The target is a flavin reductase from Micromonosporaceae, possibly just one domain of it. An antibody Fv is modelled against a mostly helical site, where a broad nonpolar surface lies beside a cluster of charged side chains.

Target sequence: MTGLDDVLHVPVRPVWSCSGCGPQVDWPCGYARAELTANLDPISRSMYAAERMVEAIADLPDEATPGDLFTRFLAWTRRAAR

Starting antibody: VH: QVQLQESGPGLVKPSETLSLTCTVSGFTVRYPLWHWVRQAPGKGLEWLGVILGEYLILYNTPFTSRLTISVDTSKNQFSLKLSSVTAADTAVYYCARGYNGAFDHWGQGTLVTVSS VL: EIVLTQSPDFQSVTPKEKVTITCRASQSVGNSLHWYQQKPDQSPKLLIKHASTLESGIPSRFSGSGSGTDFTLTINSLEAEDAATYYCQQSLSMPITFGQGTKLEIK

Structure prediction before any mutation:
Amino acid sequence: MTGLDDVLHVPVRPVWSCSGCGPQVDWPCGYARAELTANLDPISRSMYAAERMVEAIADLPDEATPGDLFTRFLAWTRRAAR
Amino acid sequence: QVQLQESGPGLVKPSETLSLTCTVSGFTVRYPLWHWVRQAPGKGLEWLGVILGEYLILYNTPFTSRLTISVDTSKNQFSLKLSSVTAADTAVYYCARGYNGAFDHWGQGTLVTVSS
Amino acid sequence: EIVLTQSPDFQSVTPKEKVTITCRASQSVGNSLHWYQQKPDQSPKLLIKHASTLESGIPSRFSGSGSGTDFTLTINSLEAEDAATYYCQQSLSMPITFGQGTKLEIK
Repeated sequence: MTGLDDVLHVPVRPVWSCSGCGPQVDWPCGYARAELTANLDPISRSMYAAERMVEAIADLPDEATPGDLFTRFLAWTRRAAR
Repeated sequence: QVQLQESGPGLVKPSETLSLTCTVSGFTVRYPLWHWVRQAPGKGLEWLGVILGEYLILYNTPFTSRLTISVDTSKNQFSLKLSSVTAADTAVYYCARGYNGAFDHWGQGTLVTVSS
Repeated sequence: EIVLTQSPDFQSVTPKEKVTITCRASQSVGNSLHWYQQKPDQSPKLLIKHASTLESGIPSRFSGSGSGTDFTLTINSLEAEDAATYYCQQSLSMPITFGQGTKLEIK
């Protein structure tokens, strides 16, 4: 993966593809998840992901079952305790 | 136009449970982030917690054992219960909508006094 | 948790003058720093989001700047209606925290 270290992996709205991986790869991609995991504690990471899920619900109405978006955006981050 | 309104008893006895409801109009409670924030008289703002439908509930650390936040999508409301209250819980309680970390809509606030 | 320290706690200012309020975070919050105005017996009102973005409907005399740990709210040409308490708030690191507030009065 040499040469991709300088590429930002951010969402391309409104389609929510990964800017670094290309239009066929959904954000969050593996690189985006790794960066969020490295830079945010589990609770802060879950909050960041929840904010992105809310944005995606607005952008992706036809594909936006809340359960599918929860799985894609939030479930991987590790749920916060009550 | 999104509007939030807090409701509930203004007086609660020590050791009992403070219970408040936020009624939301102009937007669904199901999907966005909904917060509770309080302000003791003459003091600053304190974040209590957040709910995102059935998917996420986070509480500020001092409140994890006493605080419950819930949502009722059929009434378009979300609620706060704070158990075992003391005089230190006397405050104006606000509900608020969160978007990208900022609170862009707030209720009017309701004063809850904890007193014998 | 991230502590936000505002300066000054209180300021009495002359109308039409420039006012500067600062907020310092105990560790970097990037640009995840927001400003609110609260008038007596009212709820807070969002003024500035993400350090420098003016919220819709807020007068252009309000501006925000900074990143990381040091942030500034500026009011150019203060008006009488700007007498209020101002708060900063960070959202990068949980729990969400607020500054202690800065009260502005008009001379």

All structures and effects described here come from computational prediction, not from measurement. The prefixes H: and L: mark the antibody's heavy and light chains, and residues without a prefix belong to the target. Numbering runs sequentially along each chain.

Problem: H:Asn100 in CDR-H3 hydrogen bonds to Arg52 and Glu55, rests against Glu55 and makes a backbone hydrogen bond with Glu51. What does H:Asn100 to Glu do?

Solution: The mutant is a far poorer predicted binder, and Asn stays. No reliable pose emerges, but a likely cause is repulsion between the new negative charge and Glu51 and Glu55.

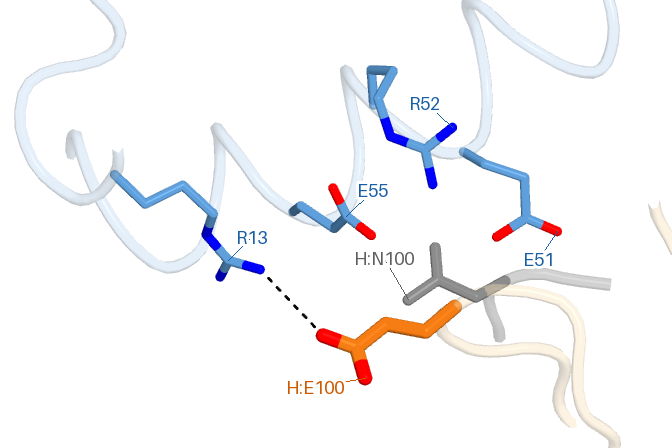
H:Asn100 to Glu, with the old side chain gray, the new one orange, and target residues Arg13, Glu51, Arg52 and Glu55 blue. Dashes in these pictures mark polar contacts in a single prediction; some don't hold up in repeat predictions, and the text doesn't count them.

Problem: L:Leu92 in CDR-L3 only grazes Leu40 and Ser44. How does L:Leu92 to Phe fare?

Solution: It ranks about the same and is not kept. The ring finds no lasting partner, and H:Leu33 loses its contact with Ala50. Position L:92 seems too peripheral for extra bulk to matter.

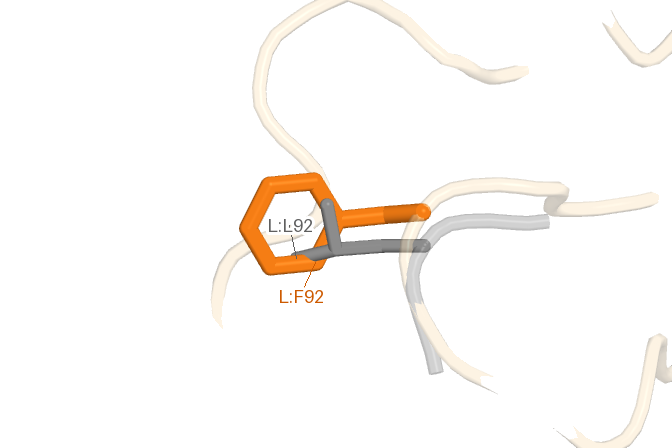
L:Leu92 to Phe, with no target residue near enough to be drawn.

Problem: H:Leu56 in CDR-H2 brushes Ser46, Met47, Ala50 and Leu74. What is the effect of H:Leu56 to Phe?

Solution: The prediction hardly moves, so Leu remains. Phe settles against those same residues, but H:Leu58 loses contact with Met47, and the gain and loss may cancel.

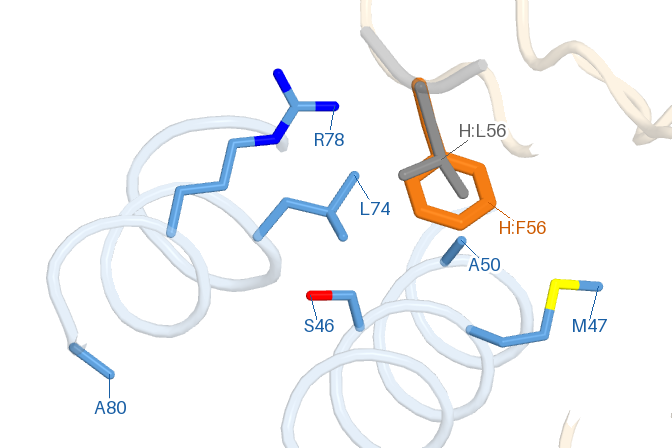
H:Leu56 to Phe beside Ser46, Met47, Ala50 and Leu74.

Problem: H:Tyr99 in CDR-H3 lies against Val54 and Glu55. What happens when H:Tyr99 to Phe removes its hydroxyl?

Solution: The mutant comes out far behind in the prediction and is dropped. It cannot be placed reliably on the target. The hydroxyl may suit the charged surroundings of Glu55, although the original contacts do not explain so large an effect.

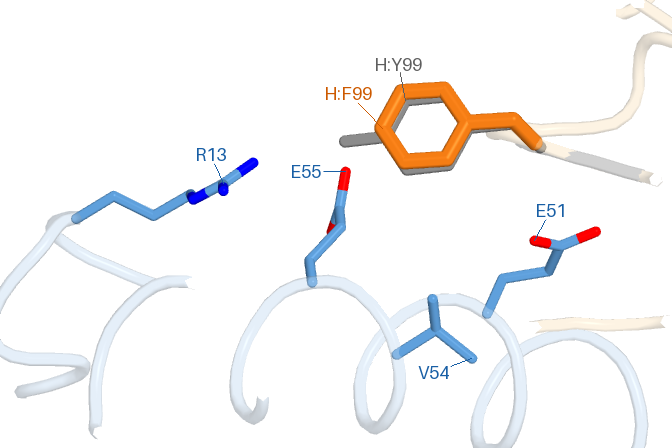
H:Tyr99 to Phe, laid onto the earlier pose, with Arg13, Glu51, Val54 and Glu55.

Problem: H:Ile57 in CDR-H2 has no consistent contact with the target. Where does H:Ile57 to Val rank?

Solution: It is roughly level with the best design so far, which stays unchanged. Val makes no regular contact either, so the missing methyl group probably contributes little.

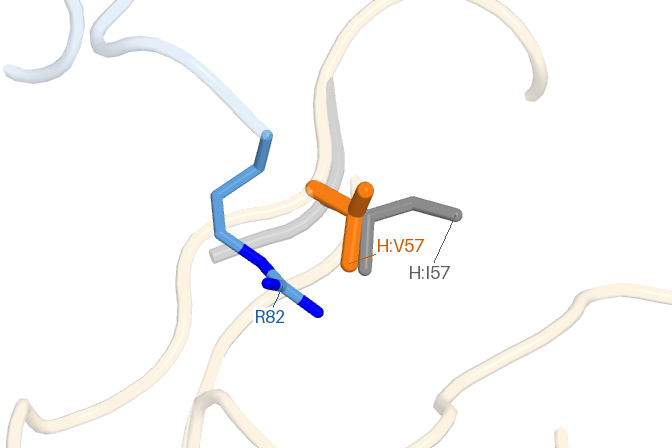
H:Ile57 to Val near Arg82.

Problem: H:Tyr59, also in CDR-H2, likewise lacks a regular partner on the target. What follows from H:Tyr59 to Asp?

Solution: The predicted effect is strongly negative, and Tyr is retained. The mutant has no well-defined pose, and lost contacts cannot account for that. The ring may support the antibody's own structure in a way that a small, charged side chain cannot.

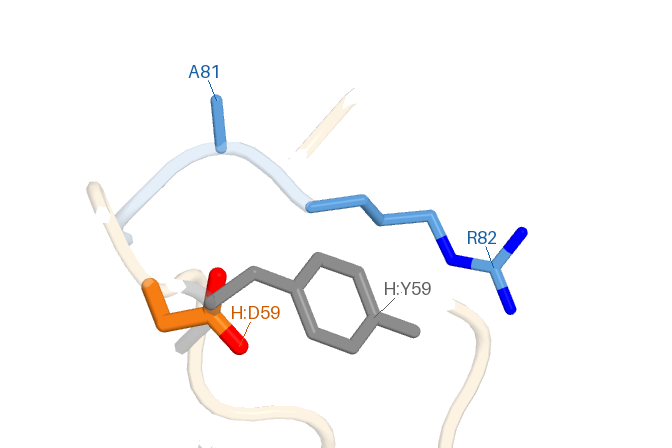
H:Tyr59 to Asp, laid onto the earlier pose, with Ala81 and Arg82.

Problem: H:Tyr55 in CDR-H2 sits against Met53, Pro66 and Phe70. How does H:Tyr55 to Phe compare?

Solution: The mutant is a better predicted binder and becomes the best design so far. The ring keeps the same partners. All are nonpolar, so the gain plausibly comes from no longer holding a hydroxyl in greasy surroundings, where it is poorly compensated for losing water.

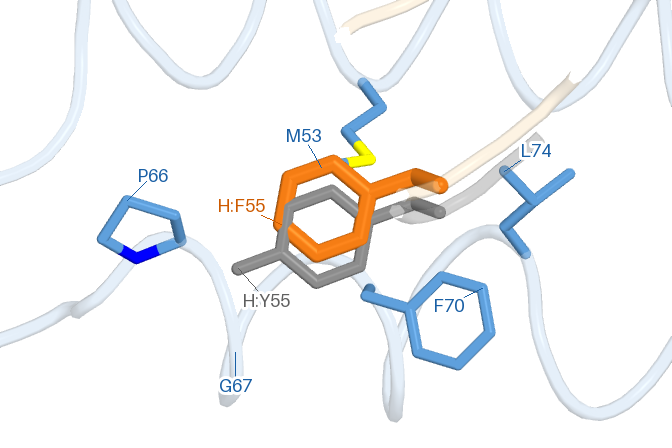
H:Tyr55 to Phe among Met53, Pro66, Gly67, Phe70 and Leu74.

Problem: L:Met94 in CDR-L3 contacts Ile43, Ser44 and Met47, with a backbone hydrogen bond to Ser44. What does L:Met94 to Tyr do?

Solution: It ranks far lower, and Met stays. With no dependable model of the complex, one can only infer that a wide, rigid ring fits badly where a flexible chain lay.

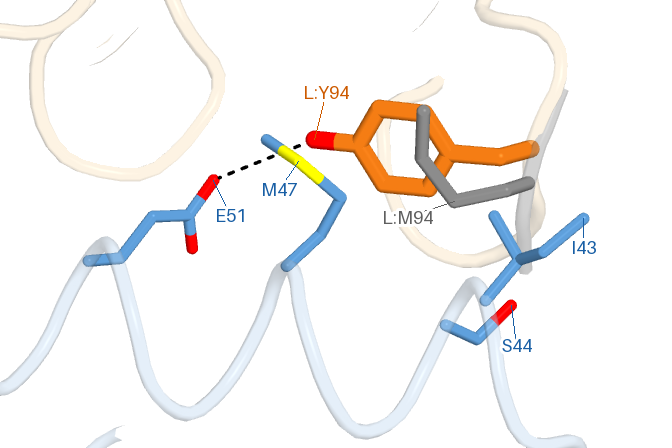
L:Met94 to Tyr beside Ile43, Ser44, Met47 and Glu51.

Problem: H:Phe55 now occupies the patch formed by Met53, Pro66 and Phe70. What is the result of H:Phe55 to Val?

Solution: This is a much poorer predicted binder, so Phe is kept. No convincing pose is found. Val is nonpolar too, but is probably too short to cover the surface that either aromatic ring reaches.

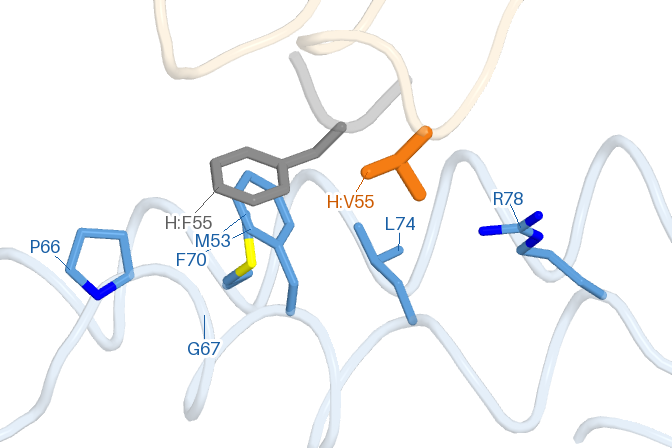
H:Phe55 to Val with Met53, Pro66, Phe70, Leu74 and Arg78.

Problem: L:Gly30 in CDR-L1 makes no sustained contact with the target. How does L:Gly30 to Arg turn out?

Solution: The predicted effect is about neutral, and the mutation is left out. Arg reaches Gly3 and Leu4 near the target's N-terminus. Such outlying contacts may be worth no more than the cost of restraining a long side chain.

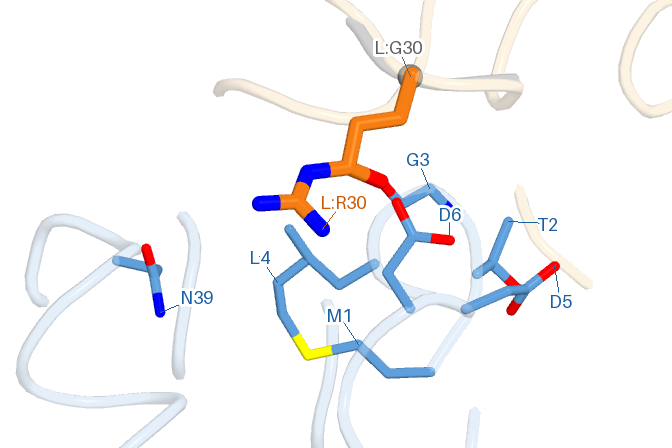
L:Gly30 to Arg near target residues Met1 through Asp6 and Asn39.

Problem: L:Met94 lies along Ile43, Ser44 and Met47 and has a backbone hydrogen bond with Ser44. What about L:Met94 to Ile?

Solution: The mutant comes out behind in the prediction and is set aside. Ile preserves the backbone bond and the contacts with Ile43 and Met47, but no longer packs against Ser44. Its shorter, branched shape seems to follow this surface less closely.

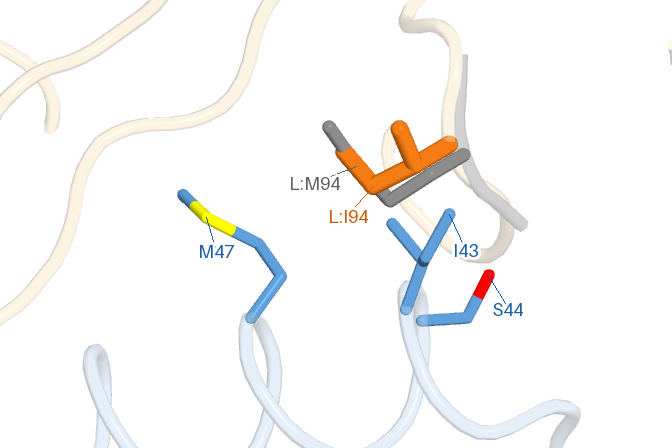
L:Met94 to Ile beside Ile43, Ser44 and Met47.

Problem: H:Pro32 in CDR-H1 makes only glancing contact with Val54. What is the effect of H:Pro32 to Gln?

Solution: The mutant ranks far higher and is now the best design so far. Gln also just skims Val54, so direct contacts do not explain the gain. Replacing proline frees the backbone and restores an amide hydrogen, which may help the loop seat its neighbours, H:Tyr31 and H:Leu33, on the target.

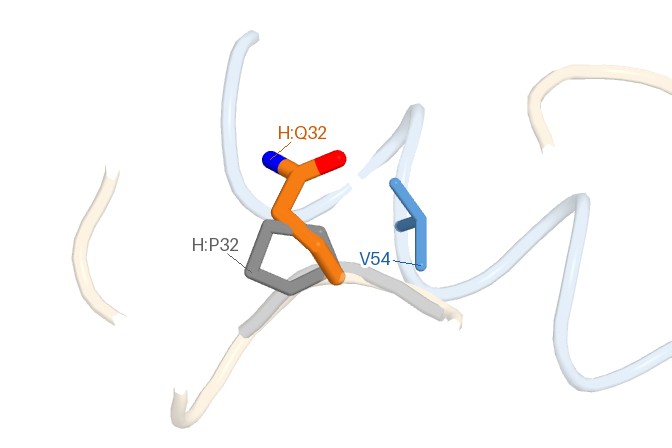
H:Pro32 to Gln next to Val54.

Problem: In this new background, L:Met94 still touches Ile43, Ser44 and Met47 and keeps its backbone bond to Ser44. How does L:Met94 to Asn fare?

Solution: The predicted effect is negative, and Met remains. Asn holds the backbone bond but packs only against Ile43, while elsewhere H:Asn100 regains a backbone hydrogen bond with Glu51. A short polar side chain is probably a poor cover for this largely hydrophobic spot.

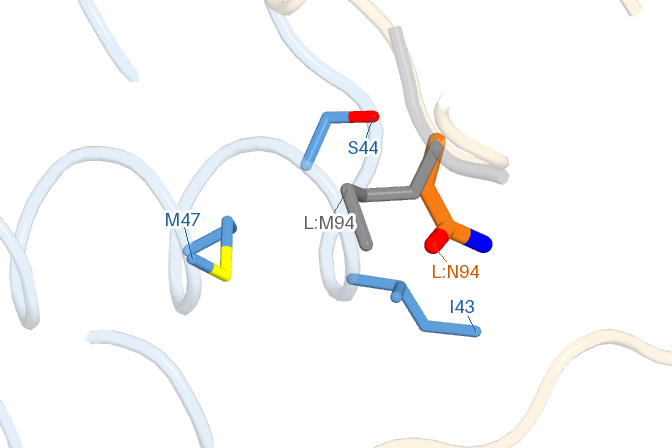
L:Met94 to Asn beside Ile43, Ser44 and Met47.

Problem: In the best design so far, H:Asn100 hydrogen bonds to Arg52 and Glu55. What happens with H:Asn100 to Gln?

Solution: The mutant comes out ahead in the prediction, and Gln is carried forward. It bonds to Glu55 but not Arg52, so the contacts alone do not explain the improvement. The longer amide may meet Glu55 with better geometry, and unlike the similarly sized Glu it is uncharged and can donate a hydrogen bond.

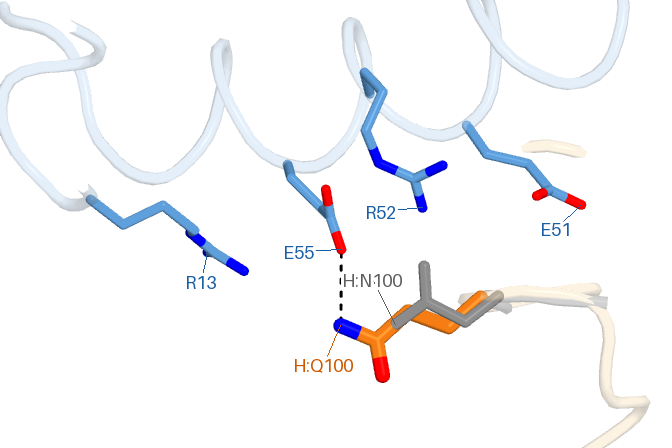
H:Asn100 to Gln with Arg13, Glu51, Arg52 and Glu55.

Problem: H:Leu58 in CDR-H2 rests on Ile43 and Met47. How does H:Leu58 to Asp compare?

Solution: The mutant is a poorer predicted binder, so Leu is kept. Asp still touches Ile43 but loses Met47. The likely cost is less nonpolar packing, together with a charge placed against side chains that cannot pair with it.

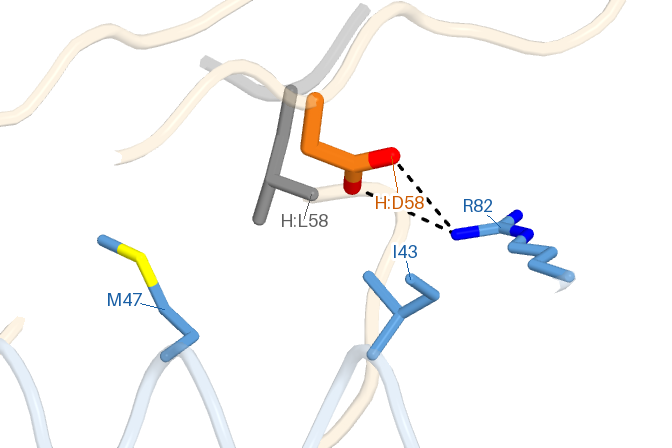
H:Leu58 to Asp with Ile43, Met47 and Arg82.

Problem: H:Leu56 lightly touches Ser46, Met47, Ala50, Leu74 and Arg78. With H:Gln32, H:Phe55 and H:Gln100 in place, what does H:Leu56 to Phe do?

Solution: The ranking is again essentially unchanged, and Leu stays. Phe presses on Ser46, Met47, Ala50 and Leu74, and L:Leu92 picks up Leu4, but H:Leu58 once more loses Met47. The ring may simply take over surface from its neighbour.

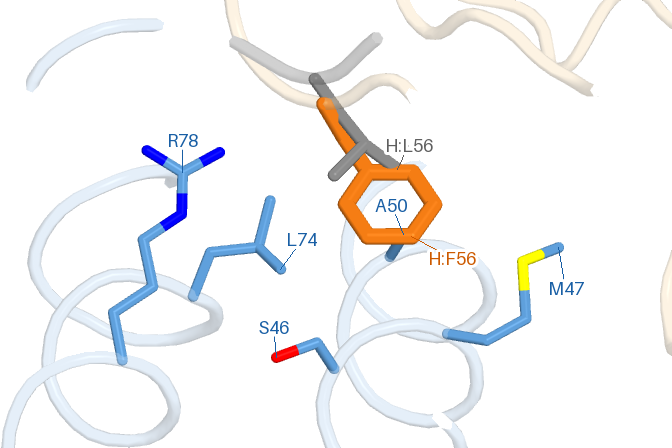
H:Leu56 to Phe beside Ser46, Met47, Ala50, Leu74 and Arg78.

Problem: H:Leu33 in CDR-H1 lies against Met47, Ala50, Glu51 and Val54. What follows from H:Leu33 to Asn?

Solution: The mutant ranks far lower and is not kept. Its placement on the target is uncertain. Asn is close to Leu in size, so the probable trouble is a polar amide facing a mostly nonpolar stretch of helix.

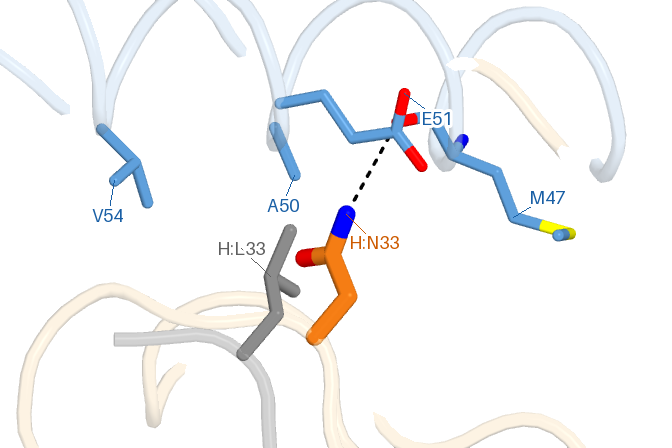
H:Leu33 to Asn with Met47, Ala50, Glu51 and Val54.

The best design overall combines H:Pro32 to Gln, H:Tyr55 to Phe and H:Asn100 to Gln. It is a far better predicted binder than the starting antibody, and its interface is modelled with confidence.

Final antibody: VH: QVQLQESGPGLVKPSETLSLTCTVSGFTVRYQLWHWVRQAPGKGLEWLGVILGEFLILYNTPFTSRLTISVDTSKNQFSLKLSSVTAADTAVYYCARGYQGAFDHWGQGTLVTVSS VL: EIVLTQSPDFQSVTPKEKVTITCRASQSVGNSLHWYQQKPDQSPKLLIKHASTLESGIPSRFSGSGSGTDFTLTINSLEAEDAATYYCQQSLSMPITFGQGTKLEIK

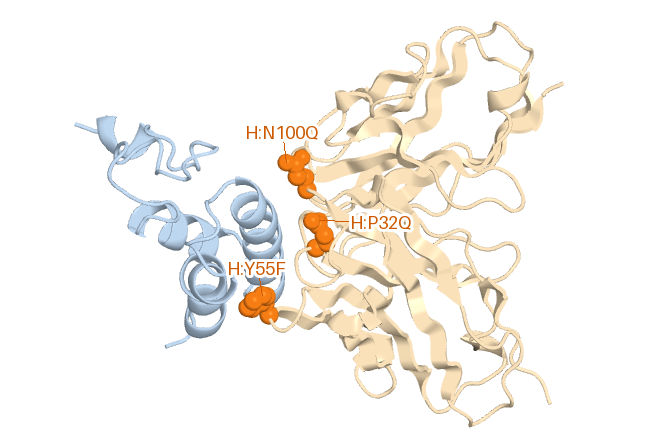
The whole final complex, with the target pale blue, the antibody pale orange, and the changed side chains H:Gln32, H:Phe55 and H:Gln100 as orange spheres.

Against this target, the predictions favor closely fitted nonpolar side chains over the hydrophobic surface. Position H:55 does best with a plain aromatic ring against Met53, Pro66 and Phe70, and in the final design it also makes a backbone hydrogen bond with Arg78. Leu is preferred at H:33 and H:58, and flexible Met at L:94, together covering the helix from Ile43 to Val54. H:Tyr31, H:Val50 and H:Leu52 complete this packing, though no alternatives are tested there.

Around Glu51 and Glu55, the predictions favor uncharged polar groups: Tyr with its hydroxyl at H:99 and an amide at H:100, preferably Gln, alongside the backbone bond from H:Gly101. They also favor Gln over Pro at H:32 and Tyr over Asp at H:59, although these positions have little direct contact with the target.

The changes to avoid are acidic side chains at H:58, H:59 and H:100, Asn at H:33 or L:94, a small side chain at H:55, and a branched or aromatic one at L:94. Extra bulk at H:56, L:30 or L:92 brings no predicted gain, even where it adds contacts.